Target, a virion structural protein: MAERYRRFVKSIPAATATTVYTAPDDGETSPGAAESVIIGFLVASTSTEAGEVTVEHTNYYDGTTIKIMDTIPLPADTSVDLIPGKLVLQHANNNAETPALTGDILKITSSKTCDVFISVVERV

Starting nanobody, numbered sequentially along its chain: QVQLVESGGGLVQAGGSLRLSCAASGYISRITTIGWFRQAPGKEREGVAAMFDYDDHALYADSVKGRFTISRDKGKNTVYLQMDSLKPEDTATYYCAADTSYSTNPDDHQWGQGTQVTVSS

Predicted structure:
């Protein structure tokens, strides 16, 4: 099993649910559920006023979506690490219902325009 | 597919109020977030308010906070934007948009046709 370190950056419009990471399919049709580990989830506000962020997780298999971070304060002119530990996301295999997703999904909704930086270890 | 139809736009004097409606139909079982956006001529589309489908939590852009309220009627699959204390700078085409659990791309929102709001001084 190989590990690769990746980073993703995304500008988030205010009041707009935005996909910031989708766990990739491992490129195989075989049973191996690979996974991704989010090891950093930084949100930077460029706003002079405080806001809030909410993070949703979507299960790749059935599309069930839940909040994993709800109404987290985003102070003005600063950065916040939203995930103090590690967050595991599964890659898809052929057992997903419909539609087939490549893997679990993270979405963020922010009251302020902000920038997101995500560090990930992907196990393929 | 989700279909979204906005209504309730119009002309109003500054300080006035309007209530926009967004009726959702079609494949609505997978909507996770629904919200309002606006676009003034020559400007980029901007988010105004968002609401999570599975609870009553709402978020607002700074420019409308305290003046606009998003709400919904689950029985009618309808989301509302109550706009109070309107200002000329609120003049724009207002769009309803939905995000779904199947959306894997930031640009995968389902959009309505838009409704014009004009606020005169």
């Amino acid at each position: 099993m190989a590990e690769r370190y990746r980073r993703f950056v995304k500008s988030i419009p205010a009041a707009t649910a935005t996909t910031v990471y989708t766990a990739p399919d491992d490129g195989e049709t075989s049973p191996g559920a690979a996974e991704s580990v989010i090891i950093g989830f930084l949100v930077a506000s460029t706003s002079t006023e405080a806001g809030e962020v909410t993070v949703e997780h979507t299960n790749y298999y059935d599309g069930t979506t839940i909040k994993i971070m709800d109404t987290i304060p985003l102070p003005a002119d600063t950065s916040v690490d939203l995930i103090p530990g590690k967050l595991v996301l599964q890659h898809a295999n052929n057992n997903a219902e419909t539609p087939a997703l490549t893997g679990d999904i993270l979405k963020i909704t922010s009251s302020k325009t902000c920038d997101v930086f995500i560090s990930v270890v992907e196990r393929v | 597919q989700v279909q979204l139809v906005e209504s309730g736009g119009g002309l109003v004097q500054a300080g006035g109020s309007l209530r926009l409606s967004c009726a959702a139909s079609g494949y609505i079982s997978r909507i996770t977030t629904i919200g309002w956006f606006r676009q003034a001529p020559g400007k980029e589309r901007e988010g105004v308010a968002a609401m999570f489908d599975y609870d009553d939590h709402a978020l607002y852009a700074d420019s409308v906070k305290g003046r606009f309220t998003i709400s919904r009627d689950k029985g009618k699959n309808t989301v509302y934007l109550q706009m109070d204390s309107l200002k000329p700078e609120d003049t724009a085409t207002y769009y309803c948009a939905a995000d779904t659990s199947y959306s894997t791309n930031p640009d995968d929102h389902q959009w309505g046709q838009g409704t014009q709001v004009t606020v005169s001084s």

All structures and changes in binding described here came from computation, not from experiment.

The first design carried R30H/T32S in CDR1, and predicted affinity fell sharply. In the starting nanobody, Arg30 hydrogen-bonded to the backbone of target Asp62, and Thr32 rested against target Thr65. The variant could not be placed reliably on the target. Histidine's shorter reach or serine's missing methyl group may have been responsible, and the starting sequence remained the incumbent.

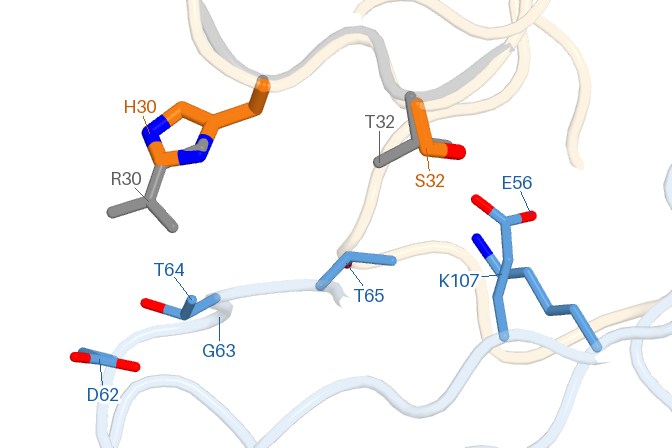
R30H/T32S near target Asp62, Gly63 and Thr65, with old side chains gray, new ones orange and target residues blue. These views use one predicted model apiece and draw its polar contacts as dashes; the text goes by what most predictions agree on, which may be fewer bonds.

L59V/S101P, in CDR2 and CDR3, ranked higher and became the incumbent. Binder Val59 kept leucine's contacts with target Thr109 and Ser111 but not those with Glu52 and Ser110. Binder Pro101 still lay against target Gly63, without serine's hydrogen bond to its backbone. Other contacts also lapsed, so the gain had no evident source at the interface, although proline may have stiffened CDR3.

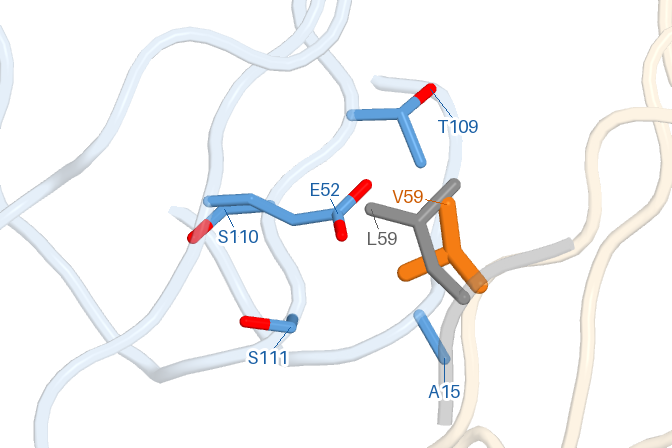
L59V beside target Glu52, Thr109, Ser110 and Ser111.

With Y54S/N105S, in CDR2 and CDR3, predicted affinity increased, and both swaps were carried forward. Binder Tyr54 had hydrogen-bonded to target Glu56 and leaned on Lys67, whereas serine only grazed that lysine. Binder position 105 lost a marginal contact with target Thr19. The benefit may have been indirect, since binder Pro101 and Tyr102 gained contacts with target Thr58 and Pro99, respectively.

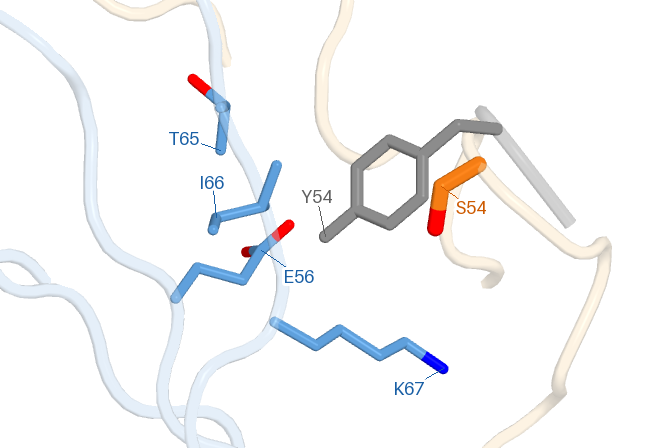
Y54S near target Glu56 and Lys67.

T32G/F52W, in CDR1 and CDR2, ranked far below the incumbent. Glycine gave up the contact with target Thr65. Binder Trp52 occupied phenylalanine's site on target Thr54, Glu56, Lys67 and Thr109 and added a hydrogen bond to Glu56, while contacts elsewhere were rearranged. A looser CDR1 or the bulkier ring could have outweighed the new bond.

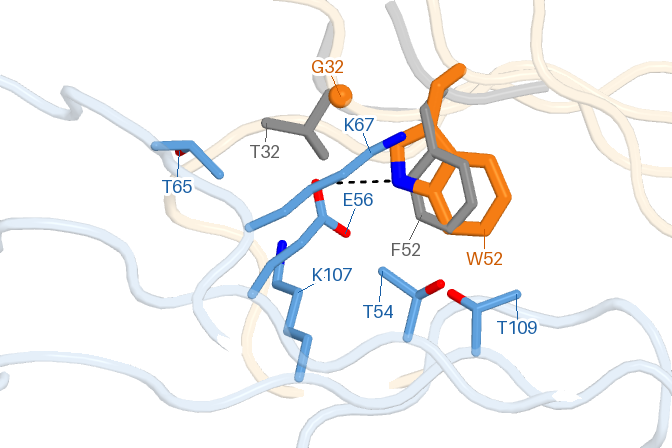
T32G/F52W with target Thr54, Glu56, Thr65, Lys67 and Thr109.

The next design, T32K/S54D, showed a large decrease in predicted affinity. Binder Lys32 maintained the contact with target Thr65, and Asp54 formed a salt bridge with target Lys67, so these contacts did not explain the loss. Possible costs were stripping water from the new charges and placing Asp54 next to the binder's own Asp55.

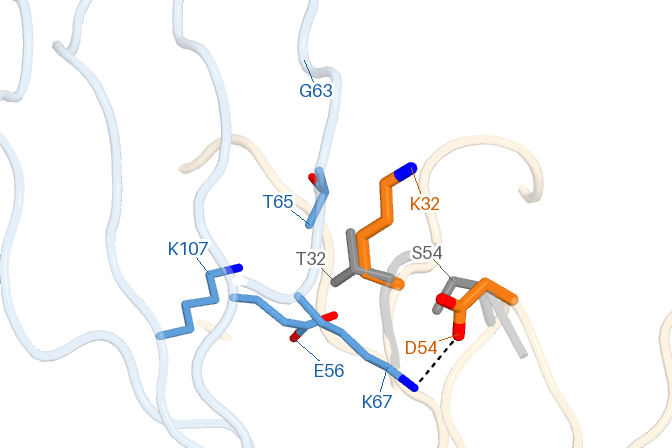
T32K/S54D near target Glu56, Thr65 and Lys67.

For the CDR2 pair D55Y/H57K, predicted affinity fell steeply. Binder Asp55 had formed a salt bridge with target Lys67, despite lying near target Asp70, and binder His57 had hydrogen-bonded to target Glu52 and Thr71. No dependable binding mode emerged for the variant. Removing an acid and adding a base near the target lysine plausibly spoiled the charge match.

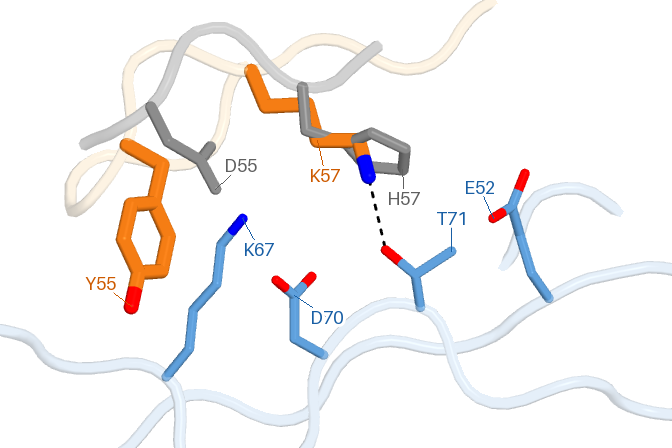
D55Y/H57K among target Glu52, Lys67, Asp70 and Thr71.

T33V/F52L ranked much lower, and its position on the target was uncertain. In the incumbent, Thr33 of CDR1 touched target Ala17, while Phe52 covered target Thr54, Glu56, Lys67 and Thr109. Valine lacks threonine's hydroxyl and leucine lacks a broad, flat ring, and either difference could have mattered.

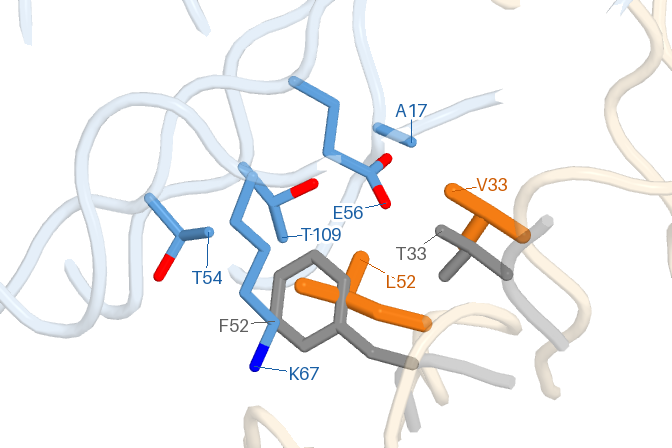
T33V/F52L with target Ala17, Thr54, Glu56, Lys67 and Thr109.

Combining F52D/Y102F greatly decreased predicted affinity and left no well-defined complex. Aspartate replaced the binder's ring with a negative charge near target Glu56, a likely source of repulsion. In CDR3, Tyr102 had contacted target Pro99 and Leu101 and hydrogen-bonded to Glu97, and phenylalanine removed its hydroxyl.

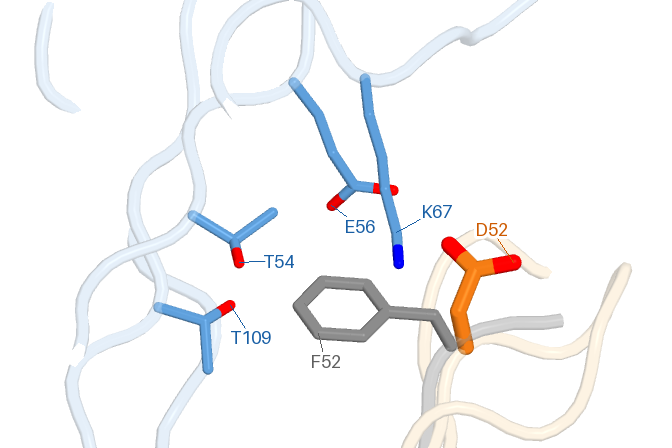
F52D, laid onto the earlier design's pose, with target Thr54, Glu56, Lys67 and Thr109.

T32I/V59I was predicted to impair binding. Binder Ile32 kept the contact with target Thr65 and also reached Lys107. Binder Ile59 stayed on target Ser111 but exchanged Thr109 for Ala15 and Glu52. The wider contact brought no benefit, perhaps because it placed nonpolar groups against charged side chains.

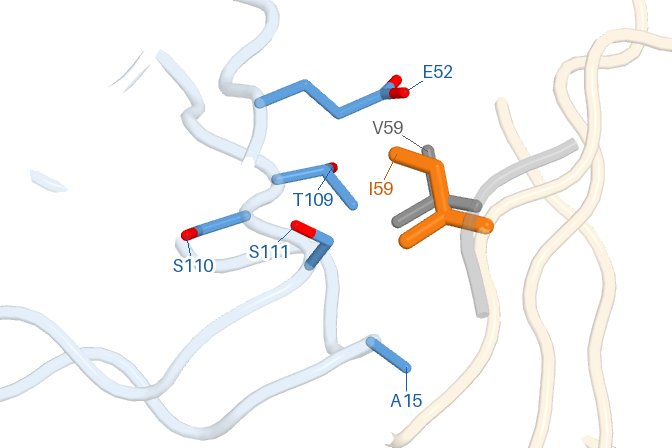
V59I beside target Ala15, Glu52, Thr109 and Ser111.

After V59A/P101G, predicted affinity fell by a wide margin. Binder Ala59 only brushed target Ala15 and Thr109, and Gly101 left target Thr58 and Gly63, making a backbone hydrogen bond to target Thr22. The nanobody shifted, and its His57 lost the bond to target Glu52. Reduced packing and a more flexible CDR3 were both plausible causes.

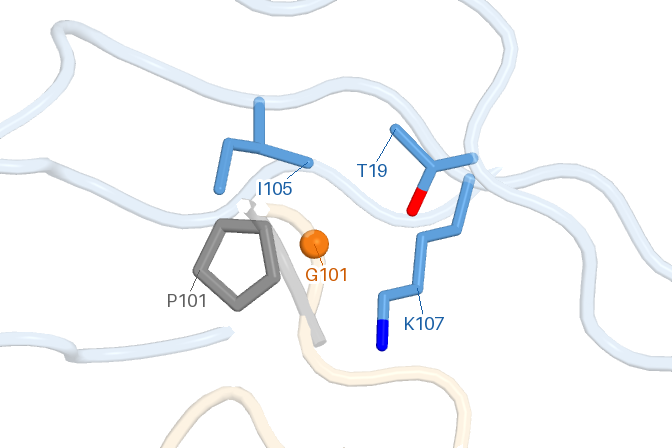
P101G, with the old binder laid onto the new pose, near target Thr19, Ile105 and Lys107.

The CDR3 design T100V/D107P ranked lower. The backbone of binder Thr100 had hydrogen-bonded to target Lys107, which valine scarcely reached. Binder position 107 made no persistent contact before or after the swap. Binder Pro101 and Tyr102 lost contact with target Gly63 and Pro99, respectively, suggesting a change in loop shape.

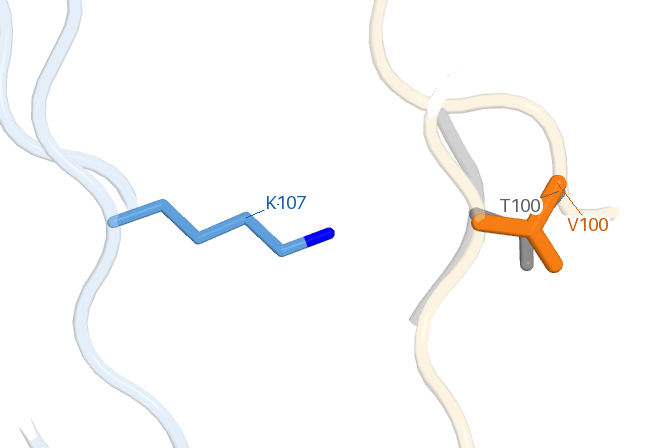
T100V next to target Lys107.

F52W/S54T produced a large fall in predicted affinity. Binder Thr54, like serine, only skimmed target Lys67. Binder Trp52 again hydrogen-bonded to target Glu56, and binder Val59 again moved off target Thr109. Two similar results with different partner swaps suggested that tryptophan fitted this site poorly, although it was never tested alone.

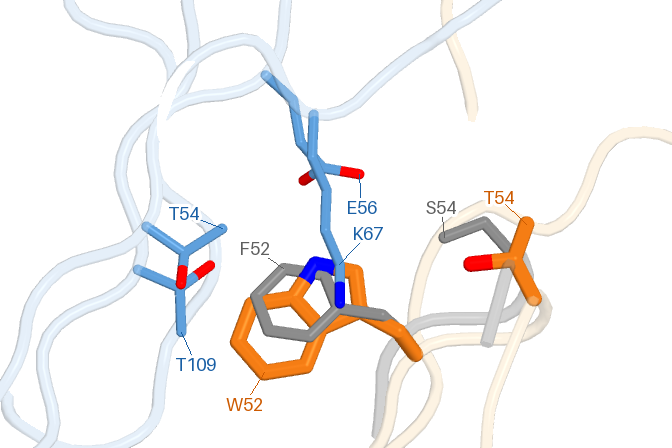
F52W/S54T with target Thr54, Glu56, Lys67 and Thr109.

T32I/P106V left predicted affinity essentially unchanged, and the incumbent was retained. Isoleucine sat against target Thr65 as threonine had. In CDR3, Val106 traded proline's contact with target Lys10 for glancing ones with Thr16 and Ala17. The apparent tolerance of binder Ile32 pointed tentatively to V59I as the liability in T32I/V59I.

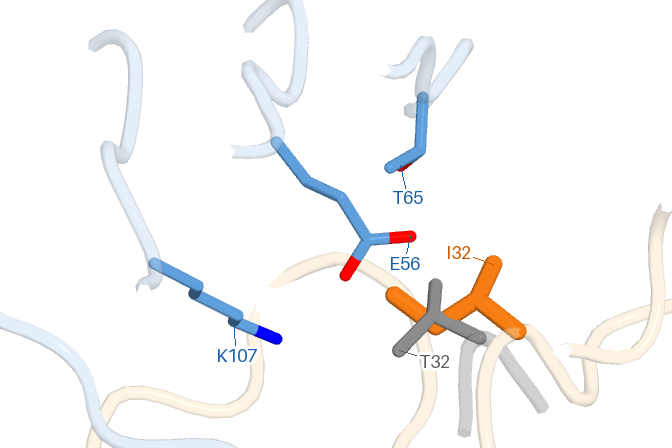
T32I near target Glu56, Thr65 and Lys107.

V59S/Y102L was predicted to impair binding severely, and the variant had no reliable orientation on the target. Serine offered less nonpolar surface than valine to target Thr109 and Ser111. Leucine lacked both the ring that had met target Pro99 and Leu101 and a hydroxyl for hydrogen bonding. The two effects could not be separated.

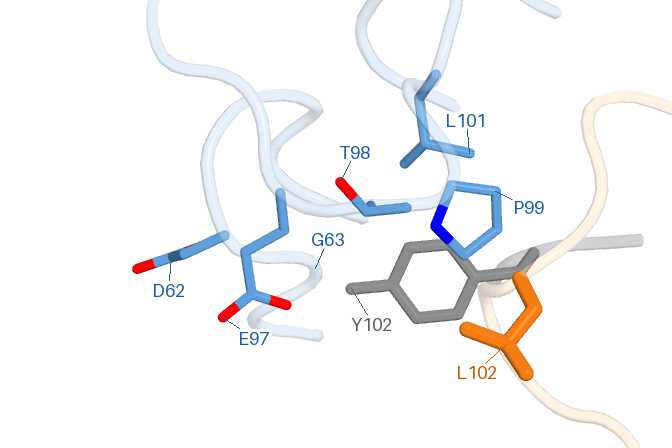
Y102L, laid onto the earlier design's pose, with target Glu97, Pro99 and Leu101.

V59L/S105R ranked about level with the incumbent and was not adopted. The restored binder Leu59 contacted target Glu52 as well as Thr109 and Ser111, while binder Arg105, like serine, found no lasting partner. Leucine and valine thus seemed comparable, hinting that S101P had supplied the earlier gain.

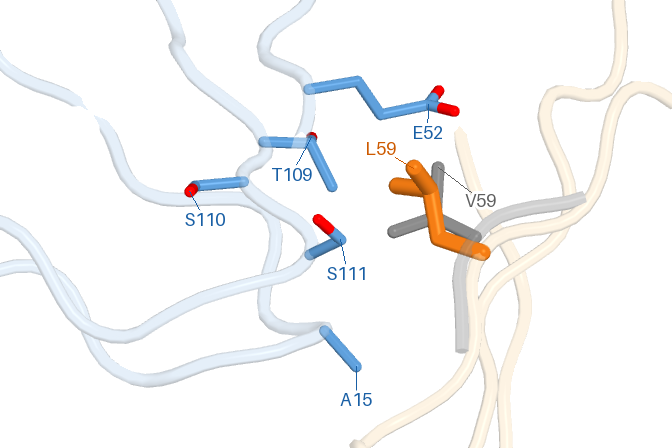
V59L beside target Glu52, Thr109 and Ser111.

With R30K/H109K, in CDR1 and CDR3, predicted affinity rose, and this design became the incumbent. Binder Lys30 kept arginine's hydrogen bond to the backbone of target Asp62, lost its salt bridge with target Glu97 and settled against target Gly63. Binder Lys109 bonded to the backbone of target Ala17, as histidine had. These contacts did not clearly account for the gain.

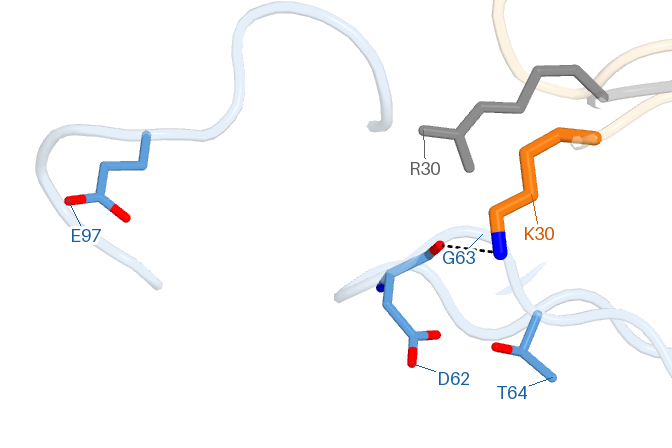
R30K near target Asp62, Gly63 and Glu97.

K30R/S105G made no appreciable difference to predicted affinity, so the incumbent stood. Binder Arg30 held the bond to the backbone of target Asp62 without the Gly63 contact, and binder position 105 remained free of the target. This suggested, without isolating it, that H109K had contributed more than R30K to the preceding gain.

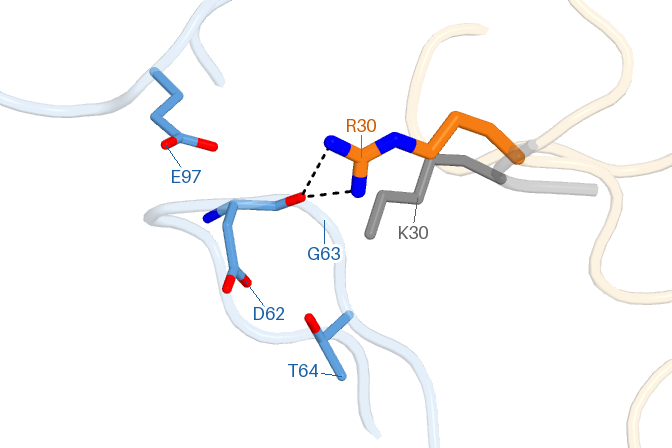
K30R near target Asp62, Gly63 and Glu97.

The best design overall carried R30K/Y54S/L59V/S101P/N105S/H109K and ranked far above the start, with a confidently predicted interface: QVQLVESGGGLVQAGGSLRLSCAASGYISKITTIGWFRQAPGKEREGVAAMFDSDDHAVYADSVKGRFTISRDKGKNTVYLQMDSLKPEDTATYYCAADTPYSTSPDDKQWGQGTQVTVSS

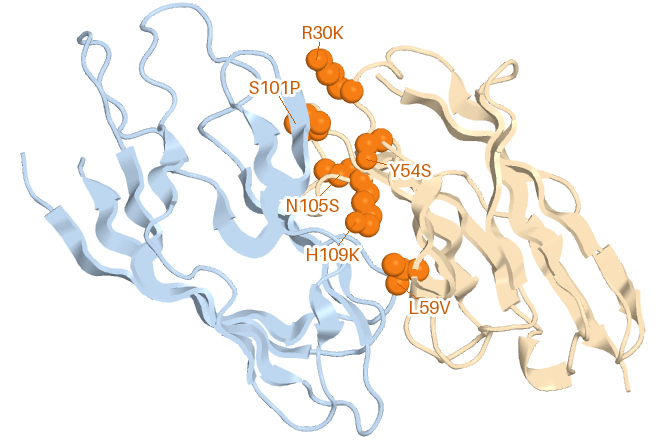
The whole final complex, with the target pale blue, the binder pale orange and side chains that differ from the start as orange spheres.

Because swaps were made in pairs, preferences at single positions remained inferences. In CDR2, the predictions favored phenylalanine at 52, over target Thr54, Glu56, Lys67 and Thr109, with a small, neutral serine at binder position 54. They also favored binder Asp55 paired with target Lys67, His57 bonded to target Glu52, and valine or leucine at 59 against target Ser111. In CDR1, they favored lysine or arginine at 30, reaching the backbone of target Asp62, threonine or isoleucine at 32 on target Thr65, and threonine at 33 on target Ala17. In CDR3, they favored Pro101 and Tyr102 against target Leu101, and Lys109 at the backbone of target Ala17, while binder position 105 was permissive. Binder Phe37 on target Thr16, and the salt bridges from binder Asp62 and Asp99 to target Lys112 and Lys107, respectively, were retained but never varied.

The predictions disfavored designs that replaced binder Phe52, Tyr102 or the Asp55 and His57 pair, shrank position 32 or 59 below threonine or valine, charged positions 32 and 54 together, or disturbed CDR3 at 100 and 101. An added hydrogen bond or salt bridge was not in itself enough to raise predicted affinity.